User: How can a helical minibinder cover a greasy patch on a protein while also satisfying the polar and charged groups around it? The target is a Lipofamily protein from Bacteroidales.

Target sequence: MKRGIITNNGQGIHISDGEIWMTTWELADLFYTTAGTIHAAIKRILKANVLKSHEVCKYIKLKNGNNADVYNLDMVIALSYQIDTGHSAAFREWLINKVVRNQDYNILLYLNNETSRTLCC

Starting binder: SKAAEIARKVRELLATEAKAAEMTSALNNQKALSKYALKHGLTKKKEVKDKKEVRRIKRIIRRRLRKALRIIIRLVRKQMKLQQ

Predicted complex (target, then binder):
Amino acid sequence: MKRGIITNNGQGIHISDGEIWMTTWELADLFYTTAGTIHAAIKRILKANVLKSHEVCKYIKLKNGNNADVYNLDMVIALSYQIDTGHSAAFREWLINKVVRNQDYNILLYLNNETSRTLCC
Amino acid sequence: SKAAEIARKVRELLATEAKAAEMTSALNNQKALSKYALKHGLTKKKEVKDKKEVRRIKRIIRRRLRKALRIIIRLVRKQMKLQQ
């Protein structure tokens, strides 16, 4: 299965081709923390009914032949607000900018007139 | 119009994200917890030091953060769908 993976190499955040499905190790690298911390945060998110496991998690065979749970973008977003690191904050900023930049030209002009103070920080 | 609707949803996303980031900081920093609690009427004290009160305030913040996360995820999906 080809899957998109979000990385932060210190120069910026990059996504490989494909739908986002990331392992706990890949999430730990993205947020600059341990896989144990990621696993604990995932358990808290699922117990709190913020996200449903069958919607955000699946079990796949990796290229190396091992099986692993992988998590979609919804879980990645939720984790970024559970983990308080510089890397999690960078991901949140990148995500918001990506959503704003995906607007067409007319919407961007409208946003600049109405939200300049909000975007300035 | 479609442009105005999208702009309103993006503004809601930005505002909700700012609130969620504040709550994330409050859950992970004692000074931020006290500031949040005073600002949002959860205490009258400038510094919250009592362990039971800290637990109570964090429970409230976690509930609010869960609600904010649901909104953020919904809006990100909706904005990406509207672009298609």

Advisor: It needs nonpolar side chains that fit the patch and polar partners along the rim. Here, binder helices 1 and 3 lie across target V50, A78, Y81, I96 and V99, while binder E17 and R77 form salt bridges with target R92 and D74, respectively. All structures and binding changes discussed are computed, not measured in a laboratory. Each variant is compared with its template, the best design so far.

User: Could I6N/R11T/A20V weaken the interaction with the target?

Advisor: Yes, it is predicted to weaken it greatly. In the template, binder I6 touches target I107, R11 meets target E114 and T115, and A20 rests on target Y81. The variant has no reliable modelled placement, so its contacts cannot show which substitution is responsible.

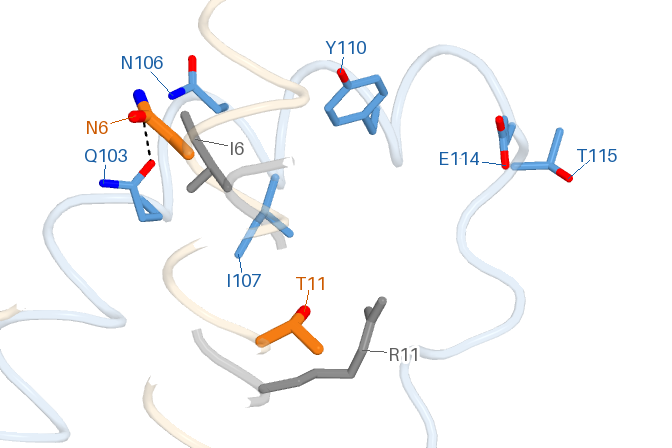
R11T and I6N near target I107, E114 and T115, with old side chains gray, new ones orange and target residues blue. Here and below, any dashes link polar atoms that lie close in one sampled model; a bond that most other predictions lack is treated as absent in the text.

User: Explain briefly how E17H/L27A/R66N changes binding.

Advisor: It sharply erodes predicted binding. Besides its salt bridge, binder E17 hydrogen-bonds to target Y81. Binder R66 lies against target A48 and V50, while L27 has no lasting partner. No dependable complex emerges for the variant, leaving the cause unresolved.

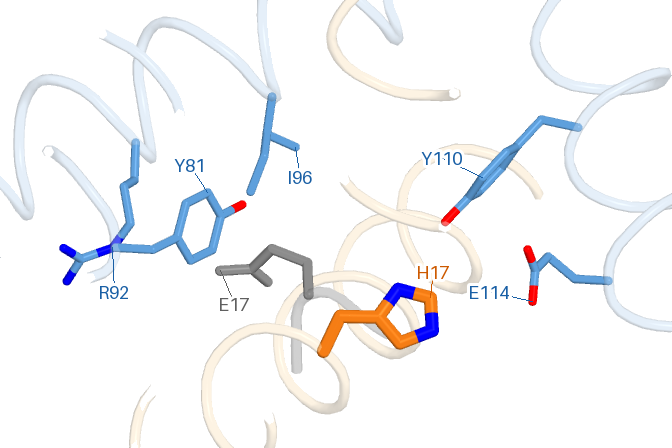
E17H beside target Y81, R92 and I96.

User: How does A20D/A21Y/Q83H compare with the template in affinity?

Advisor: It is predicted to fall far short, with no clear docking position. Binder A20 sits against target Y81, A21 grazes that ring, and Q83 meets target N102. Charge or bulk beside the ring may be costly, but these effects cannot be separated.

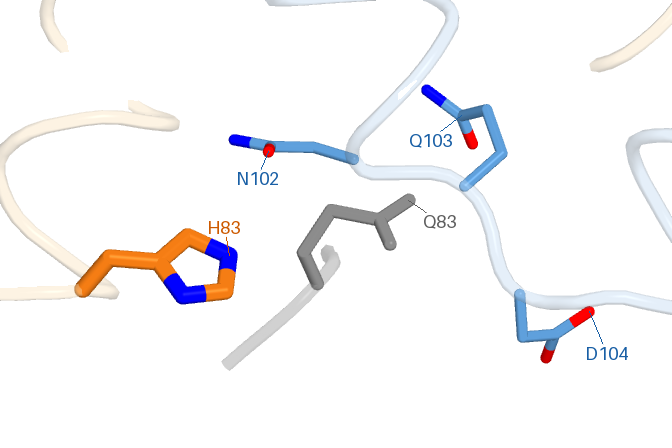
Q83H near target N102, Q103 and D104, with the variant laid onto the template's pose.

User: Does V10K weaken or strengthen binding?

Advisor: It strengthens predicted binding and becomes the template. On helix 1, valine touches target Q103 and L111; lysine lies along target V100 and Q103 and forms a salt bridge with D104. Its hydrocarbon stem and charged tip probably suit this boundary between nonpolar and acidic surface. The gain comes even though binder E17 loses its salt bridge.

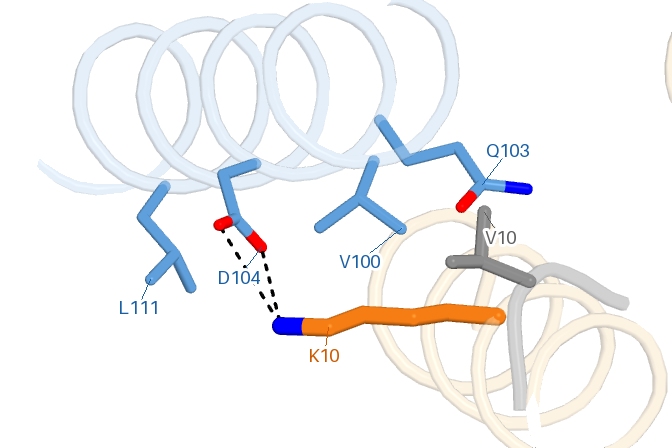
V10K among target V100, Q103, D104 and L111.

User: Could K2R/E17I/L69I weaken the interaction?

Advisor: Yes, a large loss is expected. Binder I17 keeps contact with target I96 but cannot make glutamate's hydrogen bond to Y81. Binder position 2 leaves target Y110, and the binder shifts. I69 retains leucine's contacts with target A78 and Y81 and adds V50, so the trouble may lie in helix 1.

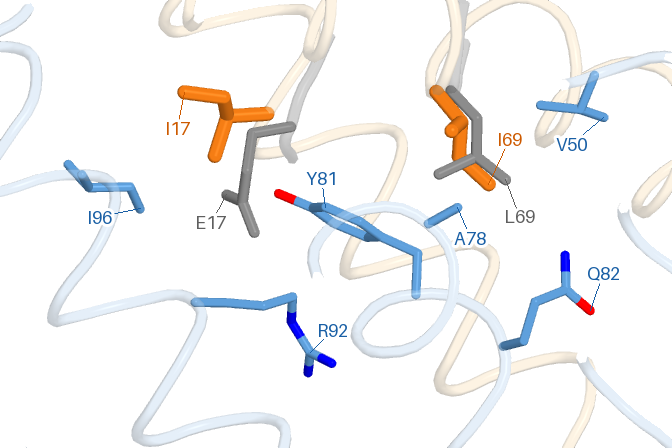
L69I and E17I with target V50, A78, Y81 and I96.

User: How does M80E change binding?

Advisor: It erodes modelled binding. Methionine, near the end of helix 3, nestles against target L95, K98 and V99, whereas glutamate only brushes target L73. A carboxylate is costly to strip of water and probably suits this largely nonpolar spot poorly.

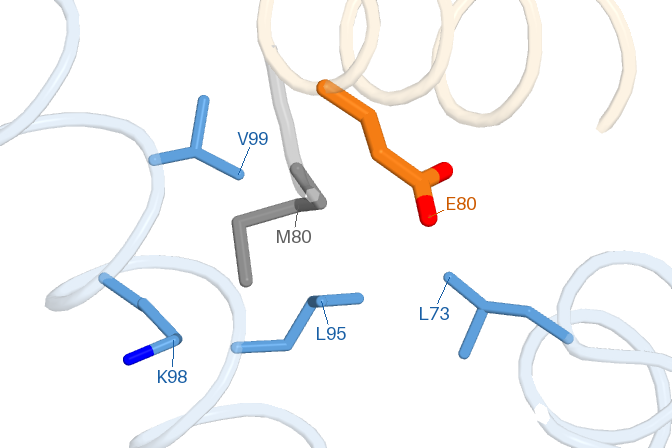
M80E near target L73, L95, K98 and V99.

User: I would like to know how K2M/V76L/M80I compares with the template.

Advisor: Its predicted affinity is far lower. Binder L76 keeps target I77 and V99 but loses L95, I80 gives up methionine's contacts, and M2 loses target Y110. The binder also moves. Staying hydrophobic at 76 and 80 may not be enough if the shapes differ, though no substitution is isolated here.

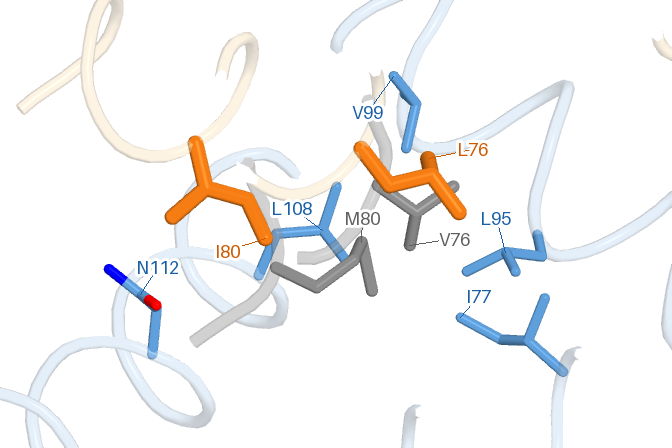
V76L and M80I near target I77, L95, V99 and L108, with the old binder laid onto the new pose.

User: Does R66W weaken or strengthen binding?

Advisor: Neither; predicted binding is steady, and the template stays. Tryptophan on helix 3 keeps arginine's contacts with target A48 and V50 and extends to R44, I45 and Q82. Covering more surface brings no clear benefit, perhaps because binder K10 and M80 lose some packing.

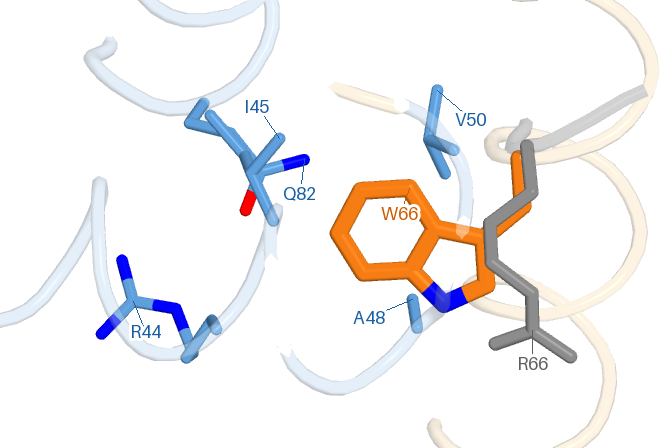
R66W with target R44, I45, A48, V50 and Q82.

User: Could I6T weaken the interaction?

Advisor: Unlikely; it is predicted to stay similar, so I6 is retained. Isoleucine touches target Q103, N106 and I107, while the smaller, more polar threonine has no consistent partner. This suggests that packing at the start of helix 1 contributes little.

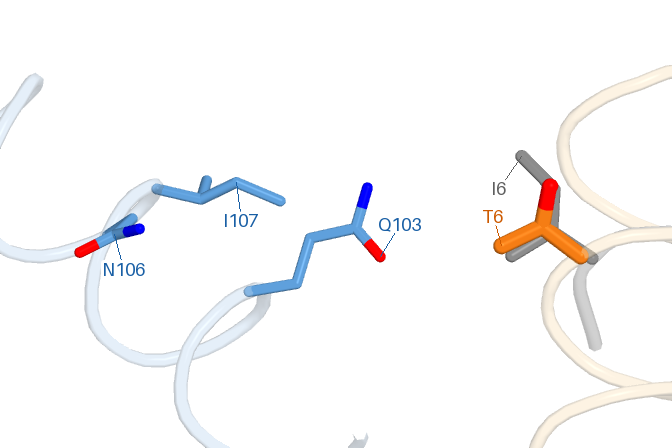
I6T near target Q103, N106 and I107.

User: Explain what A20W/R66V/Q79H does to binding.

Advisor: It severely erodes computed binding. Binder H79 keeps target V99 but loses glutamine's hydrogen bonds to N102. Binder V66 keeps only target V50, while W20 reaches target R92 as well as Y81. The binder is displaced, possibly by tryptophan's bulk where alanine sat, although any of the substitutions could contribute.

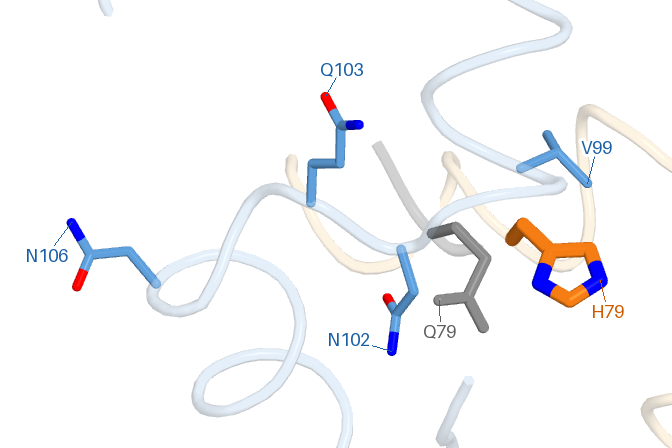
Q79H beside target V99, N102, Q103 and N106.

User: How does the affinity of L69R compare with the template's?

Advisor: It falls far short in the prediction. Leucine on helix 3 sits against target A78 and Y81, and with arginine the binder finds no convincing placement. The likely reason is that a long, charged side chain is forced into the nonpolar centre of the interface.

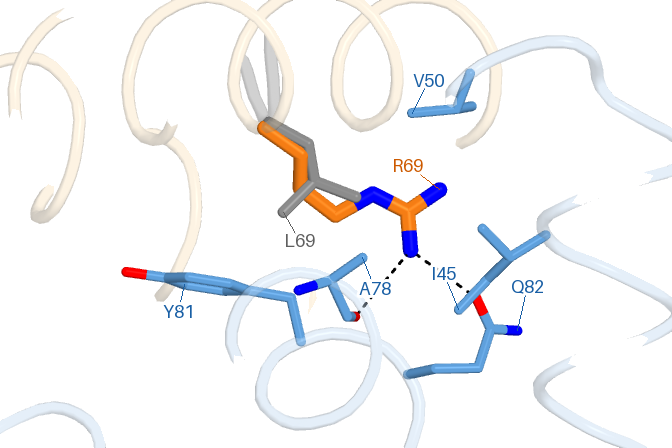
L69R near target V50, A78, Y81 and Q82.

User: Does E17H/R66N/L69F weaken or strengthen binding?

Advisor: It is predicted to strengthen it, and all three carry forward. Binder H17 keeps the hydrogen bond to target Y81, adds one to E93 and lies against R92 and I96. Binder F69 covers target V50 as well as A78 and Y81, while N66 retains only V50. E17H and R66N fare badly alongside L27A in the starting design, so their effect seems to depend on the surrounding sequence.

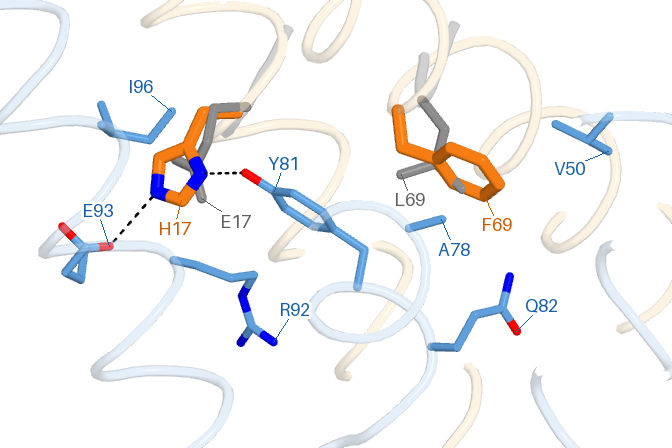
E17H and L69F with target V50, A78, Y81, R92, E93 and I96.

User: Could A7M/F69I/Q79L weaken the interaction?

Advisor: Unlikely; it is expected to strengthen it, making this the template. Binder I69 keeps phenylalanine's partners and adds target Q82, which now also hydrogen-bonds to binder N66. L79 loses target Q103 but offers V99 a nonpolar neighbour, and M7 makes no persistent contact. Helix 3 may fit better, though no single substitution can take the credit.

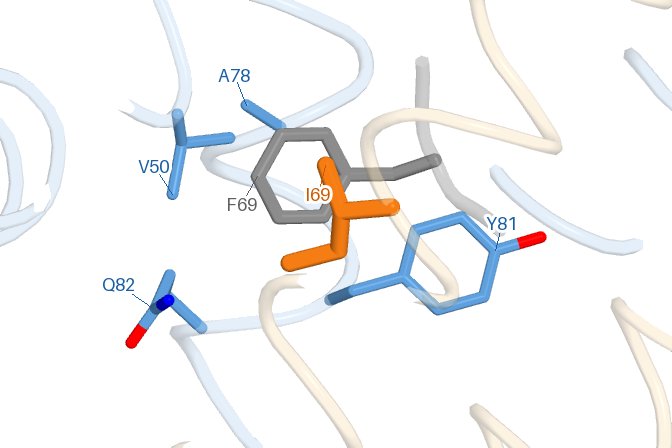
F69I against target V50, A78, Y81 and Q82.

User: Briefly, how does H17W/I73Y/R77K change binding?

Advisor: It erodes predicted binding. Binder W17 touches target E93 and I96 but loses histidine's hydrogen bonds and its packing against Y81. Binder Y73 keeps isoleucine's contacts and adds a hydrogen bond to the target backbone at V50, while K77 preserves the salt bridge to target D74. That makes position 17 the likeliest cause.

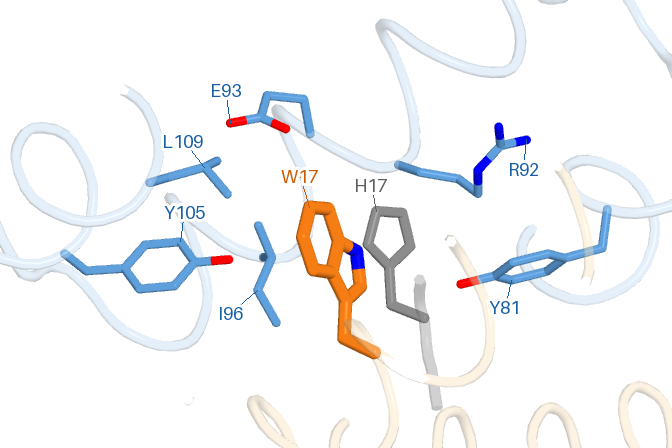
H17W near target Y81, R92, E93 and I96.

User: How does L13R/I72A/Q83R measure up to the template?

Advisor: Its modelled affinity falls far short. Binder L13 covers target I96, V99 and V100, and Q83 hydrogen-bonds to target N102 and the V99 backbone. Neither arginine holds a contact, and the binder shifts, though A72 still meets target Y81. Lost nonpolar packing and lost hydrogen bonds could both contribute.

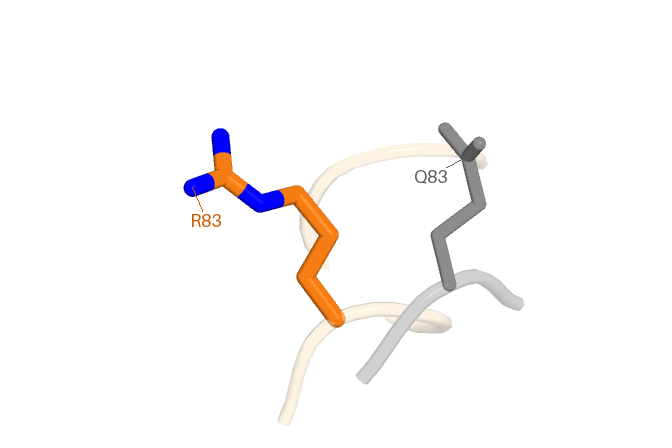
Q83R with the old binder laid onto the new pose and no target residue close enough to draw.

User: Does L13V weaken or strengthen binding?

Advisor: Neither; it is predicted to hold about level, and the template keeps L13. Valine only skims target I96 and V100 and loses V99. Leucine's full reach therefore appears dispensable, at least when its replacement is nonpolar.

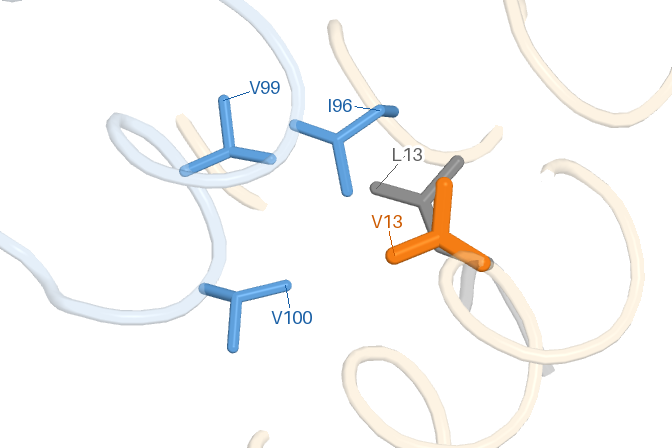
L13V beside target I96, V99 and V100.

User: Which design is best overall, and what does this target want from a binder?

Advisor: The best carries A7M/V10K/E17H/R66N/L69I/Q79L. It is predicted to bind far better than the start, with a confidently modelled interface.

Final binder: SKAAEIMRKKRELLATHAKAAEMTSALNNQKALSKYALKHGLTKKKEVKDKKEVRRIKRIIRRRLNKAIRIIIRLVRKLMKLQQ

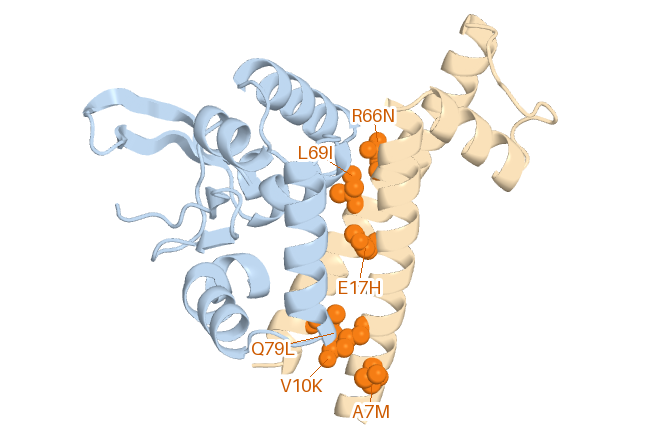
The whole final complex, with the target pale blue, the binder pale orange and side chains that differ from the start as orange spheres.

The predictions favor a nonpolar core around target Y81 and its neighbours: isoleucine or phenylalanine at binder position 69, supported by I72, I73 and a small A20. Binder 13 accepts leucine or valine near target I96, L79 covers target V99, and methionine is preferred to glutamate at binder 80.

Around that core, they favor well-placed polar groups. Lysine at binder 10, beside target V100, is the only gain traced to a single substitution. The best design also pairs binder H17 with target Y81 and E93, N66 with target Q82, R77 with target D74, and Q83 with target N102.

They argue against charge on nonpolar surface, most clearly arginine at binder 69 and glutamate at 80. Less certainly, since these come with other substitutions, they disfavor enlarging binder 20 or giving up the hydrogen bonds at 17 and 83. Extra bulk that merely touches more of the target need not improve predicted binding.